# A minibinder for a co-chaperone DjlA N-terminal domain-containing protein

The binder covered a mostly helical surface of its target, a co-chaperone DjlA N-terminal domain-containing protein. The site comprised a nonpolar patch, a polar loop beside it and an acidic flank.

Target sequence, possibly a single domain of the protein: MPDSLPSFSPCDALVAVMVAVSASDQNPRTAELLAIERAVNHTPVFADYDIDRIRAVSQTVVTLFEEEDGLDALFGLVRDALPQKLFDTAYVLACDVAASDGRLGEIEAEMLAEIRDQLEIARLHAAAIELAARARHRVL

Starting binder, 72 residues: GIDRDQARRAFLFFFYWAFVGDPRGFDVNDDDDMRELKRRIAENPELLDLYERLPEKYVEAMERLVERRRGR

In silico complex, binder last:
Amino acid sequence: MPDSLPSFSPCDALVAVMVAVSASDQNPRTAELLAIERAVNHTPVFADYDIDRIRAVSQTVVTLFEEEDGLDALFGLVRDALPQKLFDTAYVLACDVAASDGRLGEIEAEMLAEIRDQLEIARLHAAAIELAARARHRVL
Amino acid sequence: GIDRDQARRAFLFFFYWAFVGDPRGFDVNDDDDMRELKRRIAENPELLDLYERLPEKYVEAMERLVERRRGR
């Protein structure tokens, strides 16, 4: 091959973050899975992304749990693949998945906190992102 | 701690989505639905080894996440 193909792209890393949030929900519903697909279909960073990659990334995330420190391995992979300018984008997408089907569970809240720490999301940015996600998912 | 039984149910729902197909219509709080998900996973012999191992590994990872964050 003329150049190495990336095995884990920046967009794969964004999907992996959303998948990790979905996997941490103790009451998963179809709505969260659809939220991941909607994000890939509608967020500009994914304009050239192959949507069939969502399953491949999901399988990668699931199989990393075989490792003793699988969650640490996941975040290492994400940090290596994702440019810093997209760290806030990752948290935006994480919060939208978390907000897609109601009340935030304990494990899901801890996963969001871990994402904030691992991607060094500034406190004011996190508050704004979280408020926007809640506002976007409010119902009458 | 976490609710380990609920965590295993949630994981199996996600595992089905990742490896088998759309779990639309399955409710993790319905024992008959969860039995059916398990049955469909088990019908795929390529997945049996993962299906037998991964739920406990997932539960352990989620316990470590909660413990790590409380202990920091």

The binder's first helix lay across the target's Val19, Ala23, Leu33 and Val62 and the Gln26–Arg29 loop. Its third helix ran past the target's Phe65 and Glu66 toward Glu110, Glu114 and Asp117.

All structures and outcomes here were computed by prediction, and none was measured. Each candidate carried mutations in the binder and was compared with the working design, the best sequence up to that point.

## 1. Q6S

Q6S was predicted to impair binding and was dropped. In the first helix, the binder's Gln6 had rested against the target's Gln26 and hydrogen-bonded to that residue's backbone and to Asn27. Serine only grazed Gln26. It is polar too, but was probably too short to reach these loop partners.

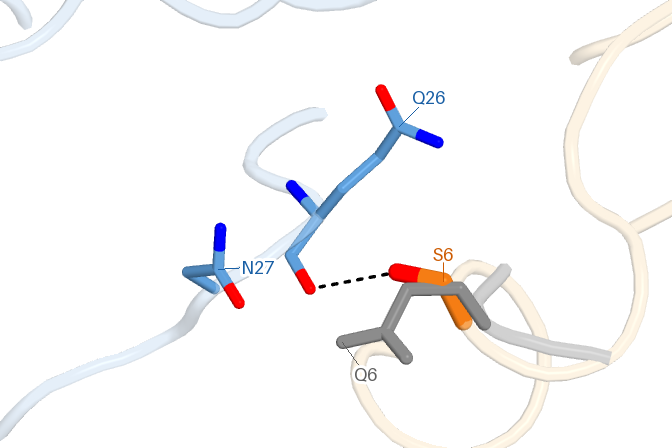
Q6S beside the target's Gln26 and Asn27, with the old side chain in gray, the new one in orange and target residues in blue. In every panel, a dashed line is a polar contact in that particular model; the description keeps to bonds found in a majority of the models.

## 2. F19Q, V20W and R68Y

With F19Q, V20W and R68Y, the modelled interface deteriorated, so the starting sequence stayed. The binder's Phe19 had covered the target's Gln59 and Val62, whereas glutamine merely brushed Arg55 and Gln59. Trp20 found no lasting partner. In the third helix, neutral Tyr68 gave up arginine's salt bridges to the target's Asp72 and Glu114. Lost nonpolar cover and lost charge pairing were both plausible causes.

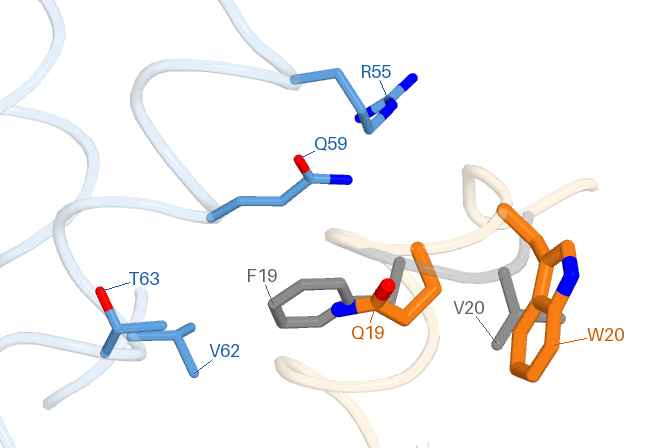
F19Q and V20W with the target's Arg55, Gln59, Val62 and Thr63.

## 3. F11V and Y58F

F11V with Y58F left predicted binding about the same, and neither was kept. Shortening the binder's Phe11 removed its contact with the target's Val62. The binder's Phe58 still lay against the target's Ala23 and Phe65, but lacked the hydroxyl that had bonded to the Ala23 backbone. Both lost interactions seemed dispensable, although new contacts from the binder's Phe14 and Leu50 may have compensated.

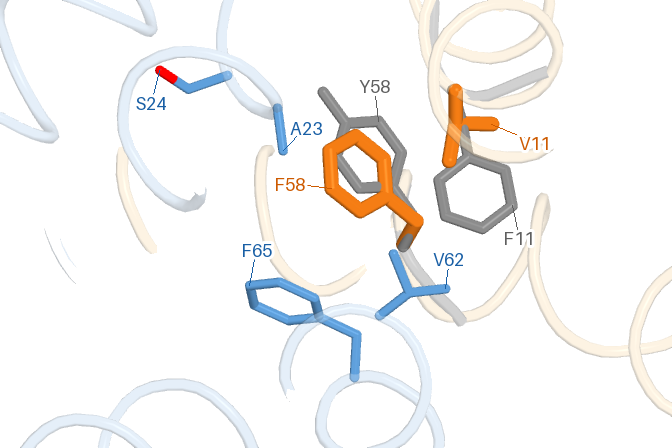
Y58F and F11V with the target's Ala23, Ser24, Val62 and Phe65.

## 4. R53T

The calculation favored R53T, which entered the working design. Arg53, in the binder's third helix, had formed a salt bridge with the target's Glu66, which threonine scarcely reached. Elsewhere, the binder's Ala7 gained a backbone hydrogen bond to the target's Gln26. A small shift in the fit may have helped, but the contacts did not clearly explain the gain.

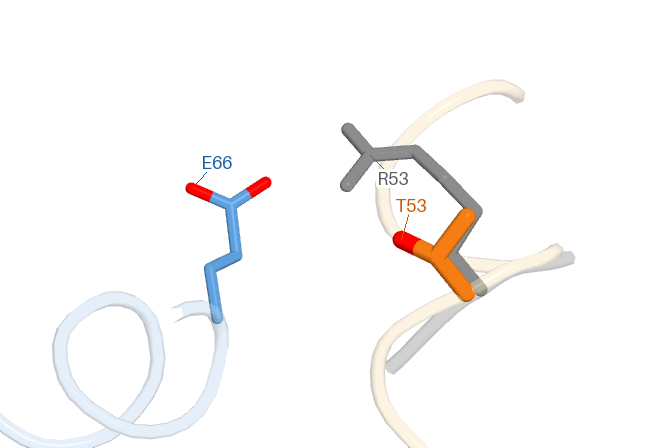
R53T next to the target's Glu66.

## 5. A10I and F19N

A10I and F19N brought a large predicted loss and were discarded. The binder could no longer be placed with confidence, so the new contacts were unknown. Its Ala10 had sat against the target's Gln26 and Pro28, where a branched isoleucine might not fit. Asparagine also removed the ring that had covered the target's Gln59 and Val62. Either mutation could have been responsible.

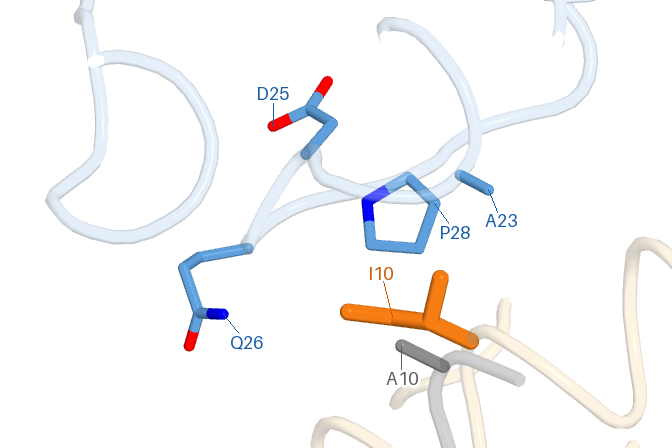
A10I among the target's Ala23, Asp25, Gln26 and Pro28.

## 6. F13Y and L65F

The pair F13Y and L65F was predicted to bind more tightly, and both were carried forward. The binder's Tyr13 kept the ring contact with the target's Pro28 and Arg29 and added a hydrogen bond to the Thr30 backbone. In the third helix, the binder's Phe65 retained leucine's contacts with the target's Leu71, Glu110, Met111 and Glu114, and also reached Ile107. Each mutation extended an existing contact, so the gain could have come from either or both.

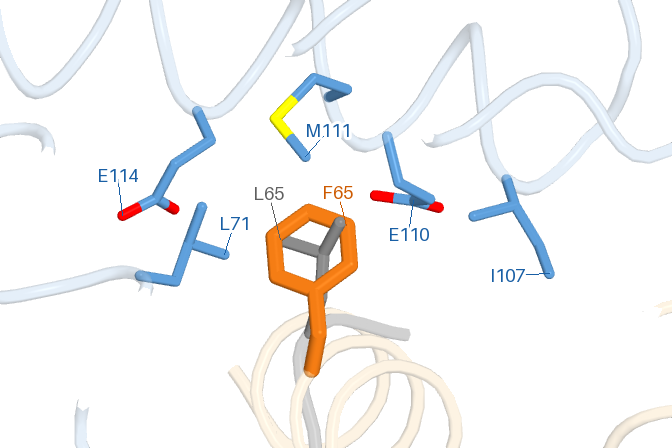
L65F with the target's Leu71, Ile107, Glu110, Met111 and Glu114.

## 7. I2V and A18E

The calculation strongly disfavored I2V with A18E, and the working design was unchanged. No reliable bound arrangement emerged. The binder's Ile2 had touched the target's Ile107, while Ala18 had nestled against Ser58 and made a backbone hydrogen bond to Gln59. Forcing a long, charged glutamate into that close approach seemed more disruptive than trimming isoleucine, though neither mutation was tested alone.

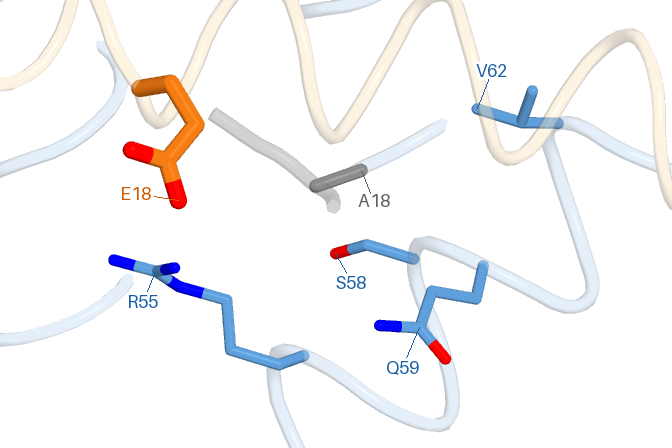
A18E laid onto the earlier design's pose, with the target's Arg55, Ser58, Gln59 and Val62.

## 8. F19Q and L50R

Combining F19Q with L50R was predicted to weaken binding greatly, and both were set aside. The binder's Gln19 still touched the target's Gln59 but lost Val62. Arg50 replaced a leucine contact with the target's Thr63 by a hydrogen bond, and added a salt bridge to Glu66. These polar bonds apparently could not make up for the nonpolar contacts given up. Every replacement of Phe19 so far had accompanied a loss, though always alongside other mutations.

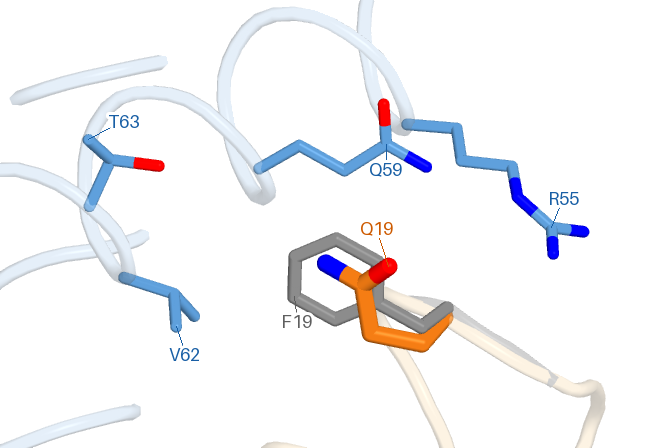
F19Q with the target's Arg55, Gln59, Val62 and Thr63.

## 9. R24D, T53R and P55V

The modelled interface improved with R24D, T53R and P55V, and this candidate became the working design. In the binder's loop, Asp24 kept arginine's contact with the target's Thr30 and added a hydrogen bond, which suits a carboxylate facing a hydroxyl. Thr53 had by now formed a hydrogen bond to the target's Glu66, and restoring arginine brought back the salt bridge. Position 55 had no persistent target contact as proline or valine.

The credit could not be divided. Because the earlier removal of Arg53 had also been favored, its return was not necessarily the helpful part.

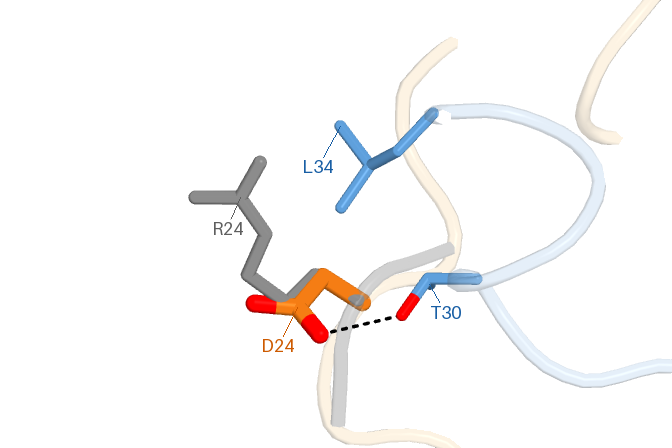
R24D near the target's Thr30 and Leu34.

## 10. R69Y

R69Y gave a predicted loss and was not adopted. Late in the third helix, the binder's Arg69 had lain along the target's Glu110, Ala113 and Glu114, forming salt bridges with both glutamates and Asp117. Tyrosine kept only a contact with Glu110, and the binder's Arg72 also lost its bridge to Glu114. This acidic cluster appeared to prefer a flexible, positively charged partner to a neutral ring.

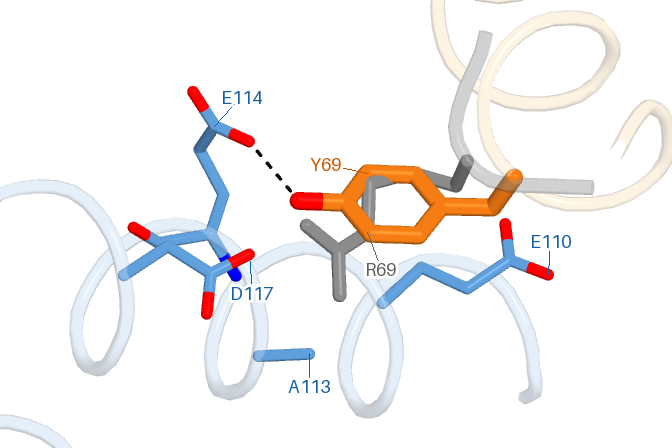
R69Y facing the target's Glu110, Ala113, Glu114 and Asp117.

## 11. A18G

A18G made little difference to the prediction, so alanine stayed. The binder's Gly18 lost the contact with the target's Ser58 but preserved the backbone hydrogen bond to Gln59. Set beside the glutamate candidate, this suggested that smallness mattered more here than the methyl group itself.

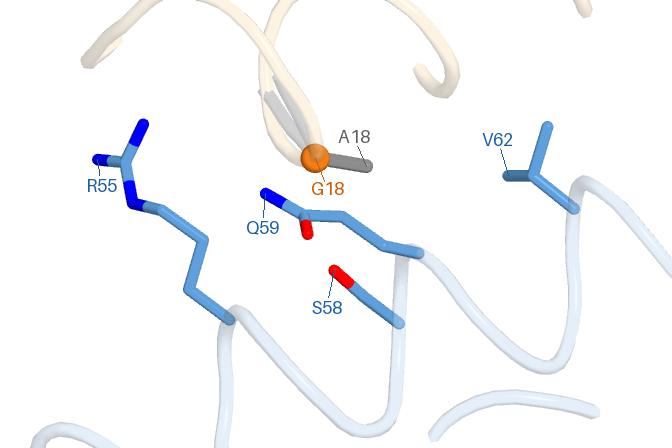
A18G with the target's Arg55, Ser58, Gln59 and Val62.

## 12. W17D and R69L

The candidate carrying W17D and R69L was predicted to bind more weakly and went no further. The binder's Trp17 had spread across the target's Leu33, Ile54, Arg55 and Ser58. Aspartate retained only the Leu33 contact and the backbone hydrogen bond to Arg55, putting a charge beside nonpolar surface. Leu69 lost the salt bridges to the acidic cluster and touched the target's Glu106 instead. That echoed R69Y, so the cost of removing tryptophan remained uncertain.

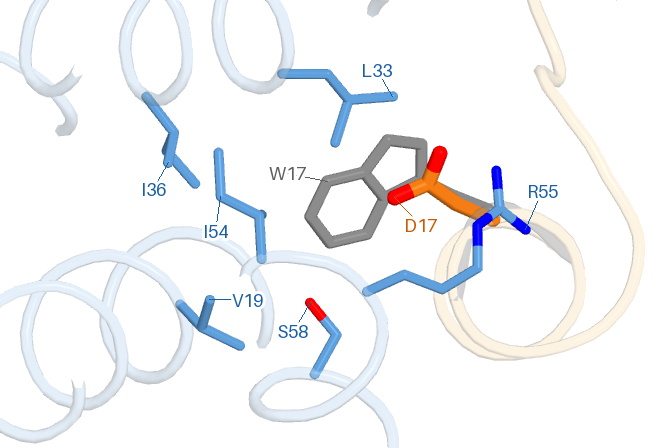
W17D with the target's Val19, Leu33, Ile36, Ile54, Arg55 and Ser58.

## 13. I2A

Predicted binding was essentially unchanged by I2A, and isoleucine was retained. Alanine, near the binder's amino terminus, no longer reached the target's Ile107, and the binder's Gln6 lost its hydrogen bond to Asn27. Tolerance of this deeper truncation suggested that A18E, rather than I2V, had driven the loss in candidate 7.

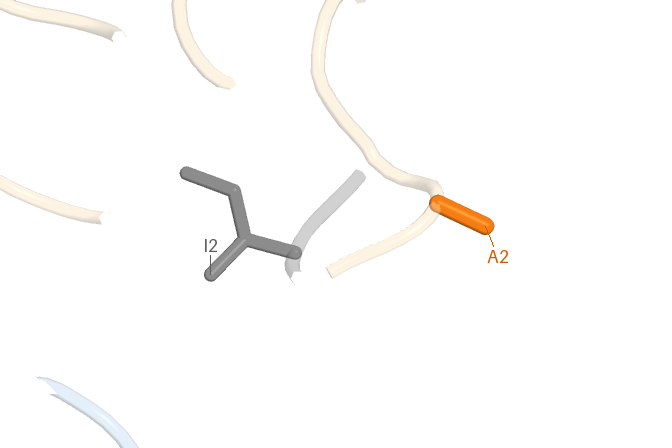
I2A with the old binder laid onto the new pose, where no target residue is close enough to be drawn.

## 14. Q6M, F14W and F65M

Together, Q6M, F14W and F65M were disfavored by the calculation, and none was kept. The binder's Met6 stayed against the target's Gln26 but lost glutamine's hydrogen bonds to the loop. Trp14 exchanged contact with the target's Ser22 for Val61 and Phe65, while still touching Val19, Ala23 and Val62. The binder's Met65 no longer reached Ile107. The changes at positions 6 and 65 fitted earlier results, leaving the effect of the larger ring at 14 unresolved.

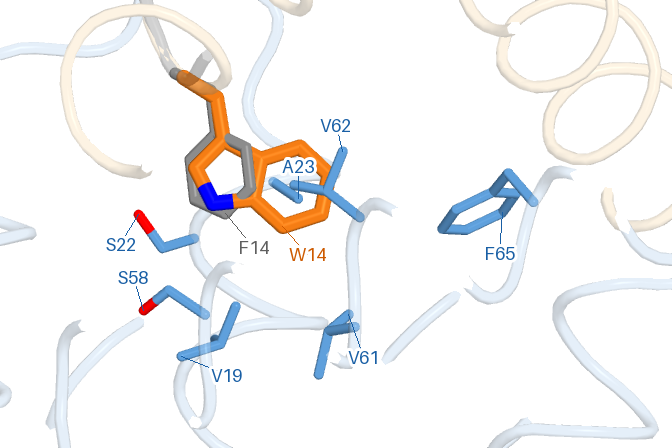
F14W among the target's Val19, Ser22, Ala23, Ser58, Val61, Val62 and Phe65.

## 15. Y13H and F15W

Y13H and F15W were predicted to impair binding, leaving the working design in place. The binder's His13 still met the target's Pro28, but lost Arg29 and the hydrogen bond to the Thr30 backbone, perhaps because it is shorter than tyrosine. The binder's Phe15 had leaned on the target's Val62, which tryptophan hardly contacted despite its size. Being aromatic did not seem sufficient to preserve either fit.

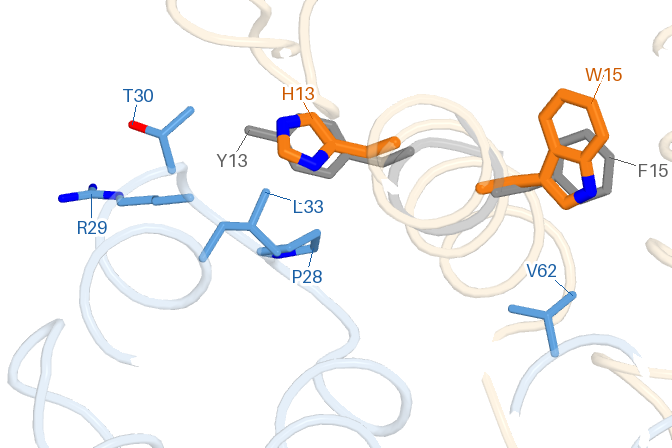
Y13H and F15W with the target's Pro28, Arg29, Thr30, Leu33 and Val62.

## 16. Y13V and F65I

A predicted loss followed Y13V and F65I, and the pair was dropped. Like histidine, the binder's Val13 kept only the target's Pro28. Ile65 remained against the target's Leu71, Glu110 and Met111 but lost Ile107 and Glu114. The binder's Gln6 and Asp24 also lost hydrogen bonds, to Asn27 and Thr30 respectively. Both shorter, branched side chains probably covered too little surface, although their effects were not separated.

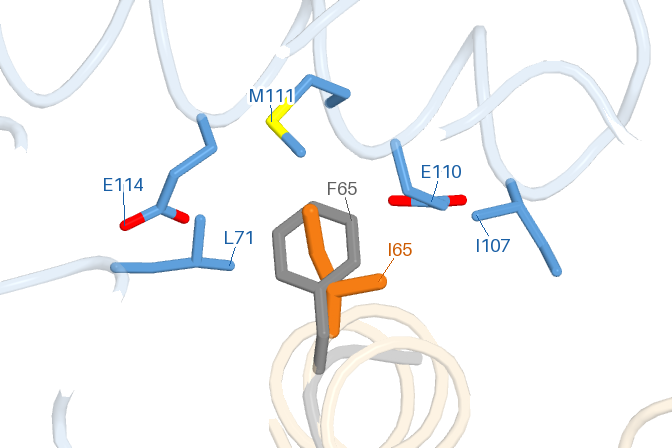
F65I with the target's Leu71, Ile107, Glu110, Met111 and Glu114.

## 17. F14I

F14I produced no clear predicted gain or loss, and phenylalanine remained. The binder's Ile14 kept the target's Ala23 and picked up Pro28, while giving up Val19, Ser22 and Val62. The binder's Trp17 now reached Val19 and Ile36, which may have offset the smaller side chain. A ring did not appear essential at this position.

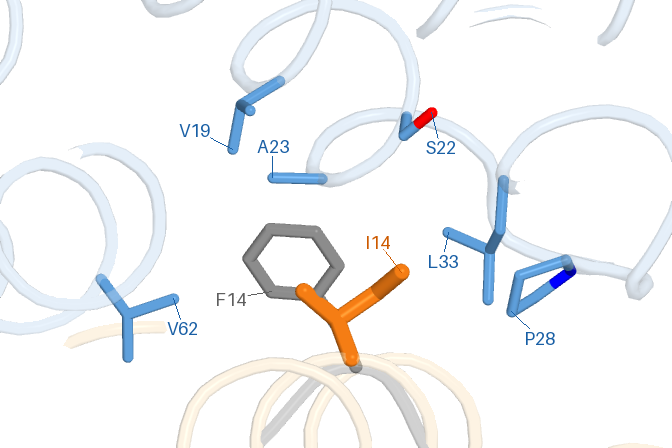
F14I with the target's Val19, Ser22, Ala23, Pro28, Leu33 and Val62.

## The final design and what the target favors

Candidate 9 was the best overall. It differed from the start by F13Y, R24D, P55V and L65F, with position 53 back at arginine. It was predicted to bind far more tightly than the starting binder, and its interface was modelled with confidence.

Final sequence: GIDRDQARRAFLYFFYWAFVGDPDGFDVNDDDDMRELKRRIAENPELLDLYERLVEKYVEAMERFVERRRGR

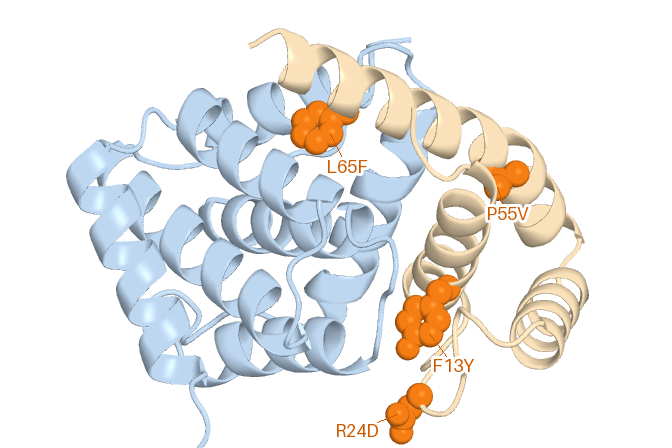
The final complex, with the target in pale blue, the binder in pale orange and side chains that differ from the start as orange spheres.

Along the target's Gln26–Thr30 loop, the predictions favored side chains able to reach hydrogen-bond partners: the binder's Gln6, Tyr13 and Asp24. Over the neighboring helices, they favored the large nonpolar Trp17 and Phe19, with small residues at positions 10 and 18. On the acidic flank, they favored phenylalanine at binder position 65, against the target's Leu71, Ile107 and Met111, and arginine at 69, facing Glu110, Glu114 and Asp117. Single mutations supported Gln6 and Arg69 directly, while the other preferences rested largely on combined changes.

Binder positions 2 and 14 tolerated smaller nonpolar residues, as did 11 in a paired change, and the Arg53 salt bridge was not consistently useful. The predictions argued against shortening Gln6 or removing the charge at 69. More tentatively, they argued against bulk at 10 or 18, polar replacements at 17 or 19, and smaller side chains at 13 or 65.